The starting design is a 73-residue helical minibinder, and its target is a RelE/ParE family toxin from a type II toxin-antitoxin system of an Acidimicrobiia bacterium.

Target sequence: MMPRRRDRVAPPPRKGGWDCRYASNAAANSWGQFGASVPNNIRSAWELITADPRNRSKRQHPLRGRFATATVNGIQLPQWQYEVTGGGRIWYCIDDDKKTIWVTAVHPGHPKATE

Starting design: RRPLTFEERYEEVKQEAFEVQHEALQALPGNPEVKRIKRELAVIFEGPPTRENLERLAEHRDRLREILREAAQ

Computed backbone of the complex, before any changes:
């Protein structure tokens, strides 16, 4: 698909940053729905995750136990969580070989965000 | 290691409740008690870190763990 007049301009790749892709169609759909309800929060999450996926903070940490890894494209990768809102969270895997963040799940907060 | 502060304890229990809820929804997607707890947790997750909410988070976490144990037998 070639871009056309009035299309949303795609942001250029960040120097030194991570690519960010969906690990599944379900993750893509959930990202779109959650992002529409909290666009500023999900944009901030995307920027922080792609800048430093291993940053530890109140909102960002590796998952533990059975959730500590997930399989993406047949490869078992470390899985992390970013807390977007009080109840909303992004789960993502870190793929060092491809310098890619794979969004494995988007868990929305309260299903009905503000109007 | 030192005892957790209230805020640290709250975040720990909140995370535990979130994780077991996710597991329960995957294992038992049609279970009506799991569905009810999901609705209640959705409100608590967006609420303030009060002692009342900490107790509710822990109660729901424990109940979901019990439901999962029963389903595995």
């Amino acid at each position: 698909m070639m871009p056309r007049r009035r299309d949303r301009v795609a942001p250029p790749p960040r120097k030194g940053g991570w690519d960010c892709r969906y690990a599944s169609n379900a993750a893509a759909n959930s990202w779109g729905q959650f992002g529409a309800s909290v666009p500023n929060n999900i944009r901030s999450a995307w920027e922080l995750i792609t800048a430093d996926p291993r940053n530890r903070s109140k909102r960002q940490h590796p998952l533990r136990g059975r959730f500590a890894t997930a399989t993406v494209n047949g490869i078992q990768l470390p899985q992390w969580q970013y807390e977007v809102t009080g109840g909303g969270r992004i789960w993502y895997c870190i793929d060092d070989d491809k310098k890619t963040i794979w969004v494995t799940a988007v868990h929305p907060g309260h299903p009905k965000a503000t109007e | 290691r030192r005892p957790l502060t209230f805020e640290e304890r709250y975040e720990e229990v909140k995370q535990e409740a979130f994780e077991v809820q996710h597991e329960a929804l995957q294992a038992l997607p049609g279970n009506p008690e799991v569905k009810r707890i999901k609705r209640e947790l959705a409100v608590i997750f967006e609420g303030p870190p009060t002692r009342e909410n900490l107790e509710r988070l822990a109660e729901h976490r424990d109940r979901l763990r019990e439901i999962l144990r029963e389903a595995a037998q």

The binder sits on the toxin with two helices. On helix 1, F18 rests against the target's strand residues R89, W91 and H107, and H22 lies beside it on the target's F67, W91 and H107. Binder E19 also touches F67. Around them, binder K14 and E23 form salt bridges with target E83 and R66, binder Q15 hydrogen-bonds to target Q81, and binder E11 sits near the like-charged E83. Helix 2 meets the target's loops, with A42 against H110, F45 against G87, and E46 against G86 and G87.

All structures and binding effects here are computed predictions, and none is an experimental finding. Each step changes the binder and is compared with the parent sequence, the best design up to that point.

## Step 1: E46G

Predicted affinity following E46G, with the parent sequence as reference, decreases. E46 lies against the target's G86 and hydrogen-bonds to the backbone of G87. Glycine has no side chain to do either and tends to loosen helices. The variant cannot be placed reliably, so these explanations are inferences.

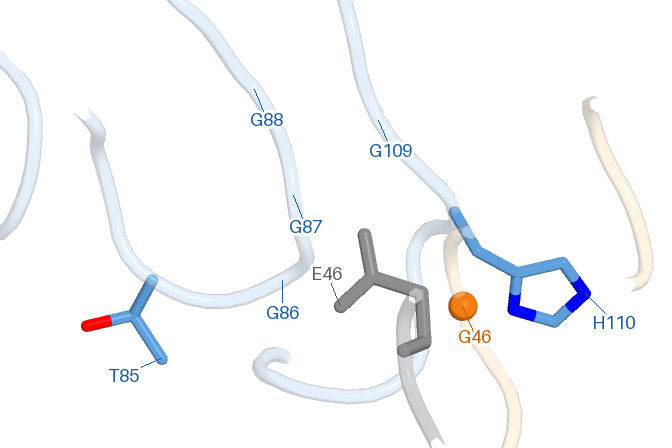
E46G near target G86 and G87, with the old side chain gray, the new one orange and target residues blue. These views use one predicted model apiece and draw its polar contacts as dashes; some don't hold up in repeat predictions, and the text doesn't count them.

## Step 2: F18M/E19Q

For F18M/E19Q, predicted binding is much lower. Methionine removes the flat ring that covers the target's R89, W91 and H107, while glutamine removes a charge beside its F67. The ring seems the greater loss, but the changes come together and the new position of the binder is uncertain.

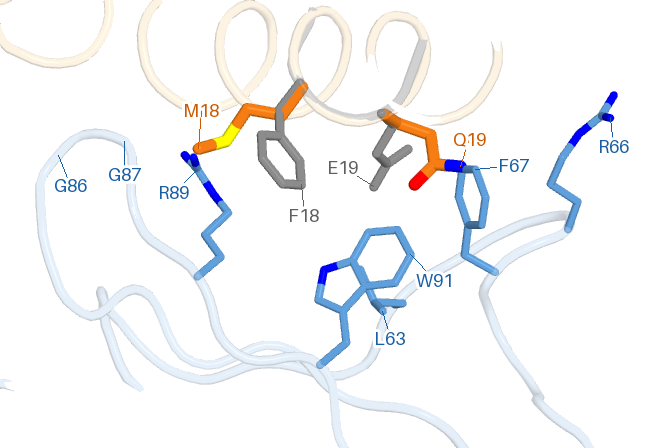
F18M/E19Q laid onto the parent's pose, near target F67, R89 and W91.

## Step 3: E46A

The E46A form is predicted to grip the target less tightly, and again no dependable binding arrangement emerges. Alanine suits a helix well, so loosening alone is unlikely to explain both losses at this position. More probably, the target's G86 and G87 favor a side chain that can reach and hydrogen-bond to their backbone.

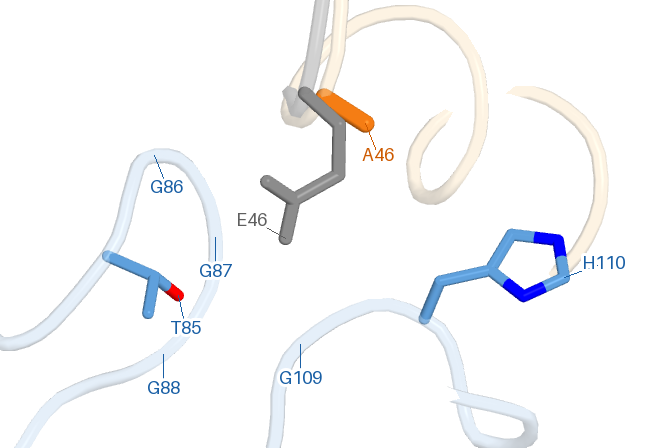
E46A laid onto the parent's pose, near target G86 and G87.

## Step 4: E11K/E23W

Predicted affinity following E11K/E23W decreases sharply. Lysine could relieve the repulsion with the target's E83, but tryptophan gives up the salt bridge to its R66 and adds considerable bulk. With the complex poorly defined, the two effects cannot be separated.

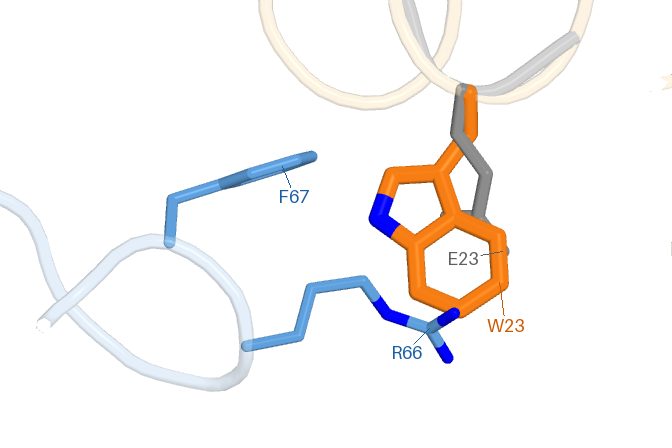
E23W laid onto the parent's pose, beside target R66 and F67.

## Step 5: K38Y

For K38Y, predicted binding is much higher. K38, on helix 2, has no lasting contact with the target. Tyrosine lies against the target's G109, H110 and P111 and hydrogen-bonds to the H110 backbone, while binder R39 now reaches P111. A broad ring with a polar tip seems well matched to a loop offering both flat surfaces and exposed backbone. This variant becomes the parent sequence.

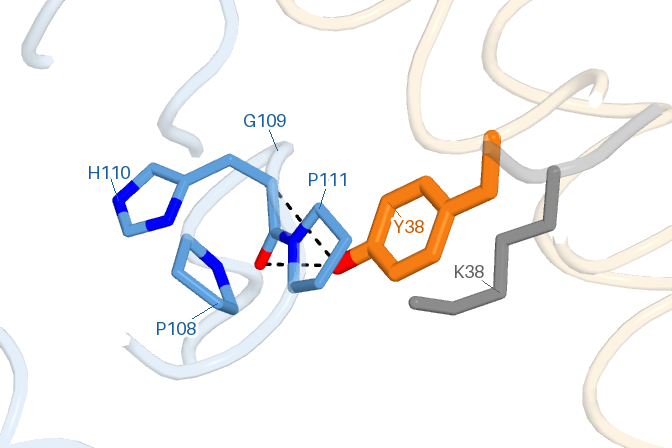
K38Y beside target G109, H110 and P111.

## Step 6: K14L/F18M

The K14L/F18M form is predicted to grip far less tightly, with no settled placement. Leucine cannot reproduce K14's salt bridge to target E83 or its hydrogen bond to the G86 backbone, and the F18 ring is gone too. Escaping K14's repulsion with target R89 apparently does not compensate.

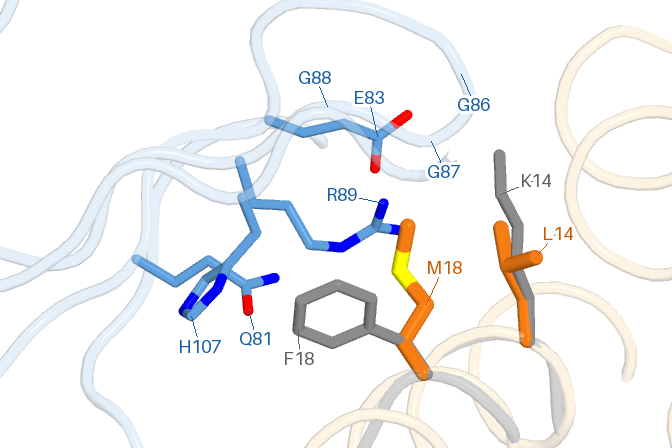
K14L/F18M laid onto the parent's pose, near target E83, G86, R89 and H107.

## Step 7: E11R/E55A

Predicted affinity following E11R/E55A increases. E11 touches the target's K58 but lies near the negative E83. Arginine keeps the K58 contact, hydrogen-bonds to its backbone and forms a salt bridge with E83. Position 55, on helix 3, stays off the target, so the charge reversal is the likelier cause, although it is not tested alone. Both changes are carried forward.

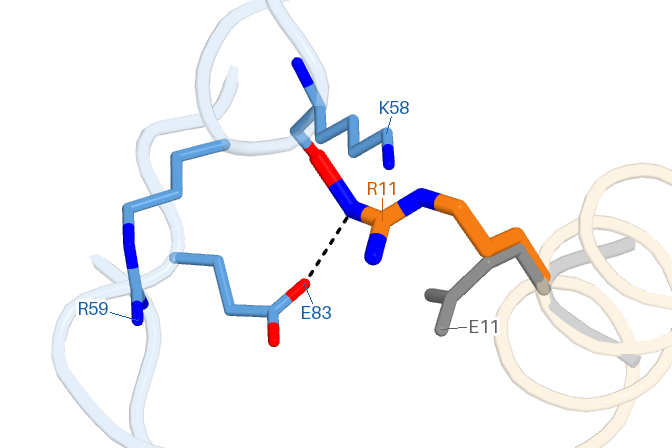
E11R near target K58 and E83.

## Step 8: R39N

For R39N, predicted binding is lower. The long arginine side chain rests on the target's P111, which the shorter asparagine only grazes. Position 39 seems to need enough reach to cover the proline.

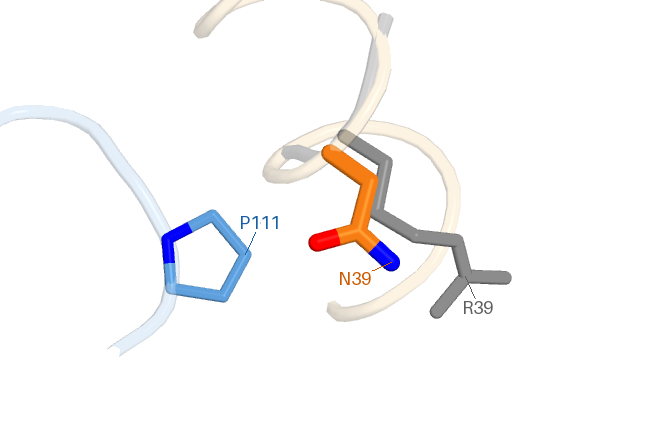
R39N beside target P111.

## Step 9: Y38I

The Y38I form is predicted to grip far less tightly. Isoleucine just brushes the target's P111, giving up tyrosine's contacts with G109 and H110 and its hydrogen bond. Binder E46 also loses a hydrogen bond to the target's G86 backbone. Hydrophobicity alone appears insufficient here.

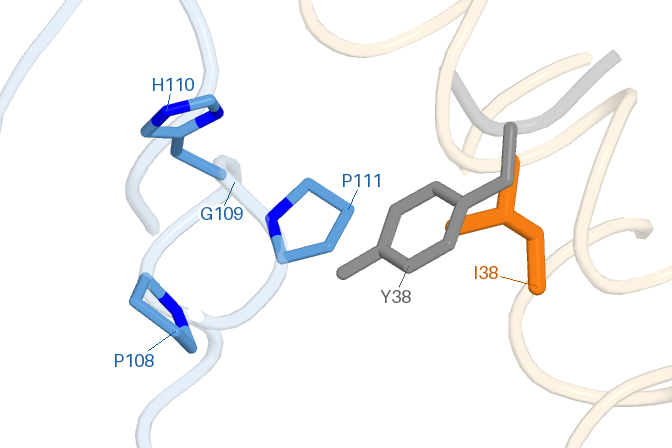
Y38I beside target G109, H110 and P111.

## Step 10: Y38H/F45R

Predicted affinity following Y38H/F45R decreases sharply. Histidine keeps a ring but has less reach toward the target's H110 loop, and arginine replaces the ring on its G87 with a flexible, charged chain. Either could be costly, and the binder's placement is too doubtful to say which.

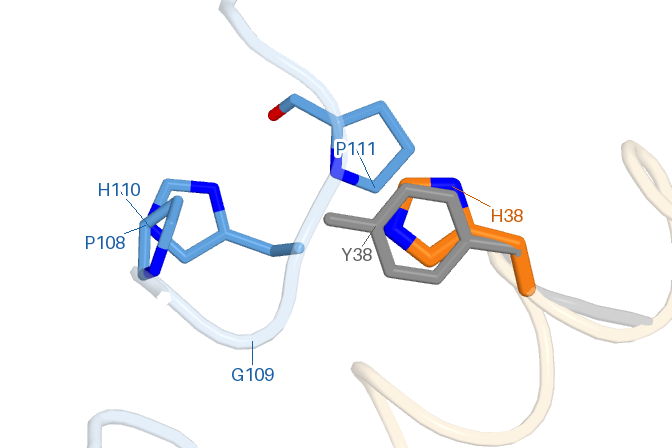
Y38H laid onto the parent's pose, near target G109, H110 and P111.

## Step 11: A42R/F45Y

For A42R/F45Y, predicted binding is much lower. Y45 keeps the contact with target G87. R42 touches target H110 and hydrogen-bonds to the G109 backbone, and binder V43 and E46 also gain contacts with H110. However, Y38 loses its hold on G109 and H110, including the hydrogen bond. The larger residue at 42 may displace interactions worth more than those it brings.

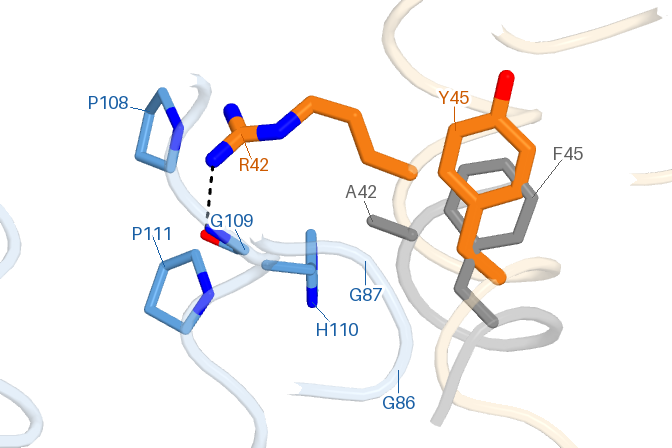
A42R/F45Y near target G87, G109 and H110.

## Step 12: H22Y/Y38L

The H22Y/Y38L form is predicted to grip less tightly. In this parent, H22 touches the target's F67 and W91, and tyrosine extends that to H107. Meanwhile, L38 falls away from the target and binder R39 shifts from P111 to the target's T114. The loss on helix 2 probably outweighs any gain on helix 1.

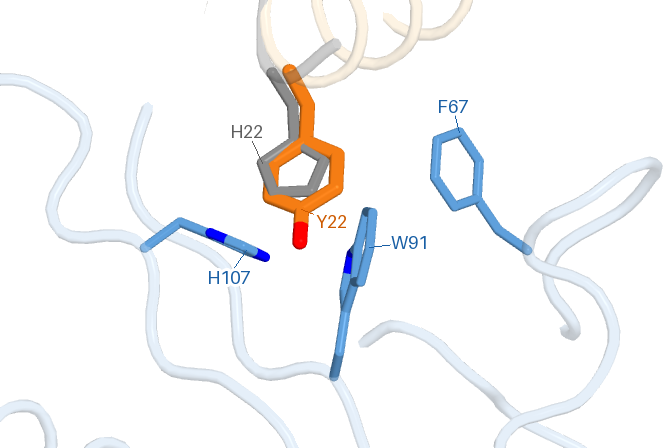
H22Y beside target F67, W91 and H107.

## Step 13: E23Y/E46T

Predicted affinity following E23Y/E46T decreases sharply, and the complex is no longer well defined. Tyrosine cannot replace E23's salt bridge to target R66, and threonine is probably too short for E46's hydrogen bonds to the G86 and G87 backbone. Both changes may contribute.

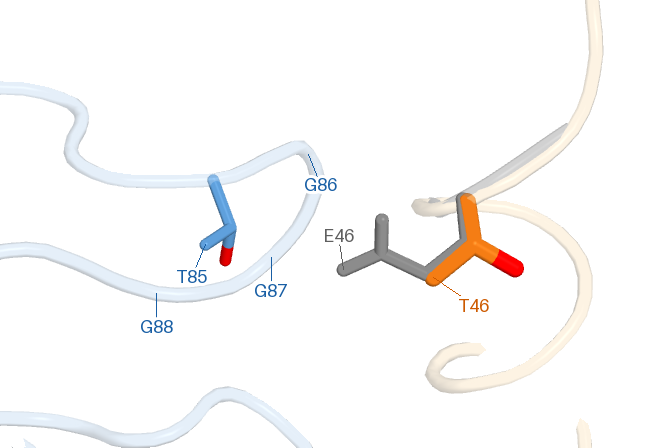
E46T laid onto the parent's pose, near target G86 and G87.

## Step 14: R39Y/F45Y

For R39Y/F45Y, predicted binding is about steady. Y39 covers the target's P111 as arginine does, and Y45 rests on its G87 as phenylalanine does. This fits the idea that reach matters more than charge at 39. The parent sequence stays unchanged.

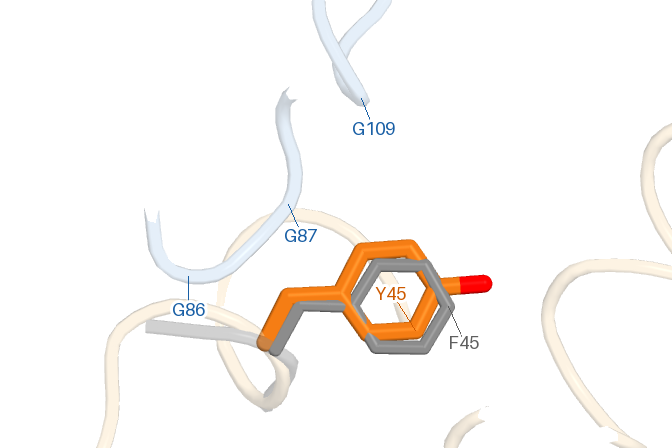
F45Y beside target G86 and G87.

## Step 15: R11E/K14F

The R11E/K14F form is predicted to grip far less tightly and has no reliable placement. Both salt-bridge partners of the target's E83 are removed, a negative charge returns beside it, and phenylalanine cannot make K14's hydrogen bond to the G86 backbone. This patch appears to favor positive partners.

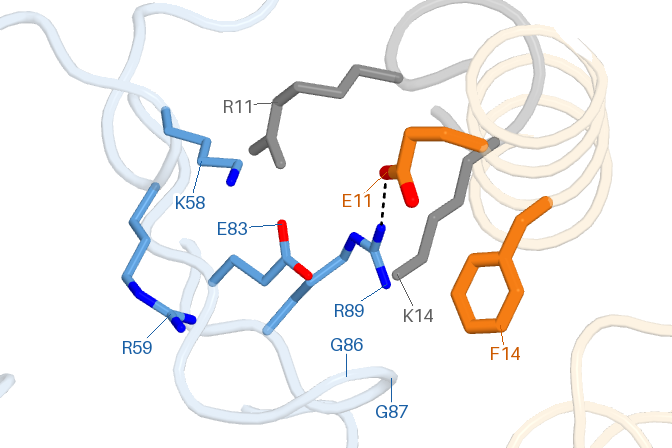
R11E/K14F near target K58, E83 and G86.

## Step 16: Y38L

Predicted affinity following Y38L decreases sharply. Leucine touches the target's P111 but neither G109 nor H110, and binder R39 loses P111. As with isoleucine, the missing ring and hydrogen bond are the likely cause. The loss is larger than in step 12, suggesting that H22Y offsets part of it there.

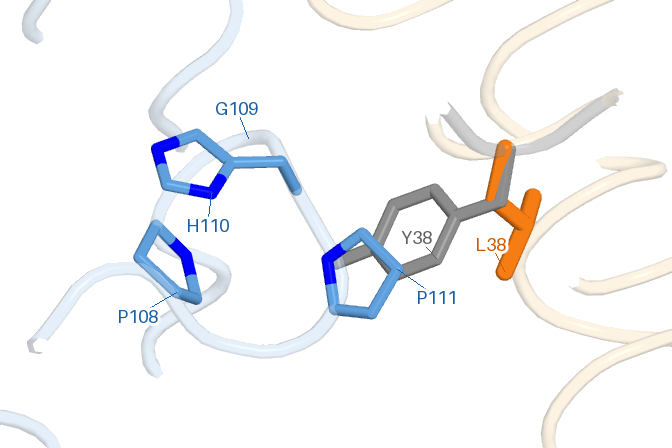
Y38L beside target G109, H110 and P111.

## Step 17: T5S/F45Y

For T5S/F45Y, predicted binding is higher. Position 5 lies in a binder loop with no lasting target contact, and Y45 rests on the target's G87 just as F45 does. The contacts do not explain the gain, and neither change can be credited alone. Both enter the parent sequence.

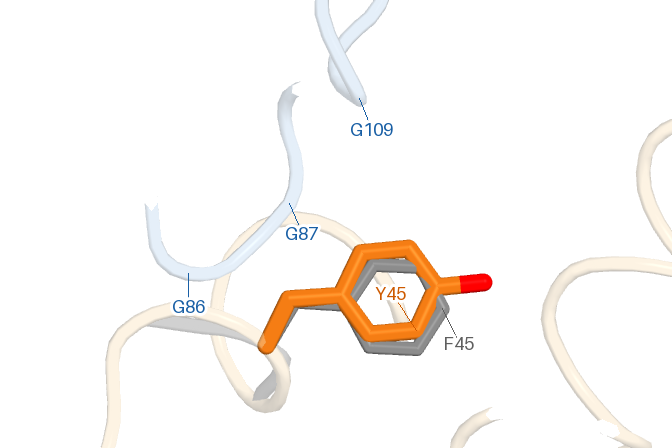
F45Y beside target G86, G87 and G109.

## Step 18: Y38I/A42D

The Y38I/A42D form is predicted to grip far less tightly. D42 touches the target's G109 and H110, but I38 no longer engages that loop. Binder R11, E23 and R39 also lose contact with target K58, F67 and P111, respectively. Y38I alone is already costly in step 9, so aspartate's share is unclear.

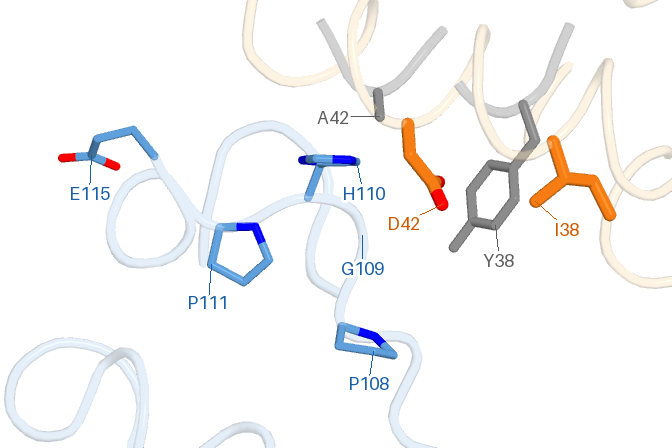
Y38I/A42D near target G109, H110, P111 and E115.

## Step 19: F18Y/A42V

Predicted affinity following F18Y/A42V decreases sharply. Y18 keeps the contacts with the target's R89, W91 and H107. V42 spreads onto its G109 and P111 as well as H110, while Y38 loses G109, H110 and the hydrogen bond. This echoes step 11 and suggests crowding at 42, though the added hydroxyl at 18 may also carry a cost.

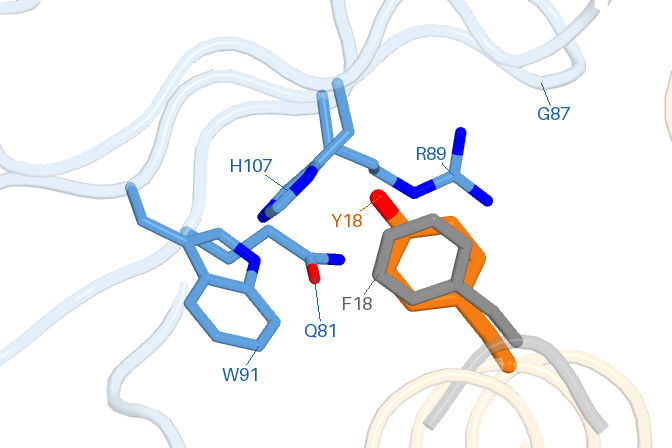
F18Y beside target R89, W91 and H107.

## The final design

The best design overall comes from step 17. It carries T5S/E11R/K38Y/F45Y/E55A and is predicted to bind far better than the start, with a confidently modelled interface.

Final sequence: RRPLSFEERYREVKQEAFEVQHEALQALPGNPEVKRIYRELAVIYEGPPTRENLARLAEHRDRLREILREAAQ

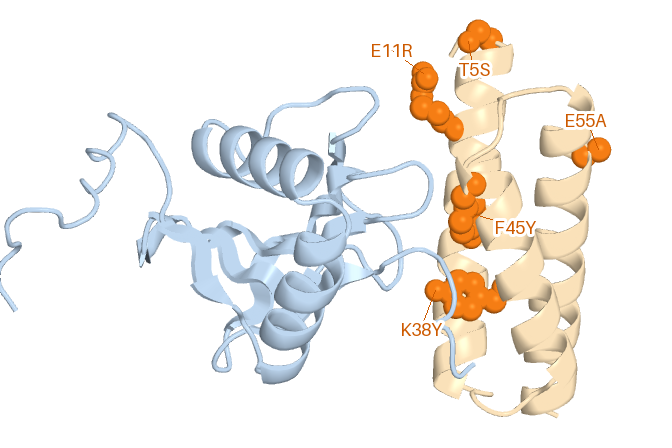
The final complex, with the target pale blue, the binder pale orange and side chains that differ from the start as orange spheres.

## What this target wants from a binder

On helix 1, the predictions favor keeping F18 and a ring at 22 over the target's W91 and H107, with K14 paired to target E83 and E23 to target R66. Arginine is favored at 11, although in the final model it only rests against target K58, without the earlier salt bridge. Much of this evidence comes from paired changes, so individual contributions remain uncertain.

On helix 2, the clearest predicted preference is tyrosine at 38, covering the target's G109, H110 and P111 and hydrogen-bonding to the backbone. The models also favor a long or broad side chain at 39 for target P111, a small alanine at 42, an aromatic ring at 45 over target G87, and glutamate at 46 for the backbone of target G86 and G87.

The predictions argue against aliphatic replacements for Y38, short side chains at 39 or 46, removing the charges at 14 and 23, and enlarging position 42, where new contacts can come at the expense of Y38's hold on the target.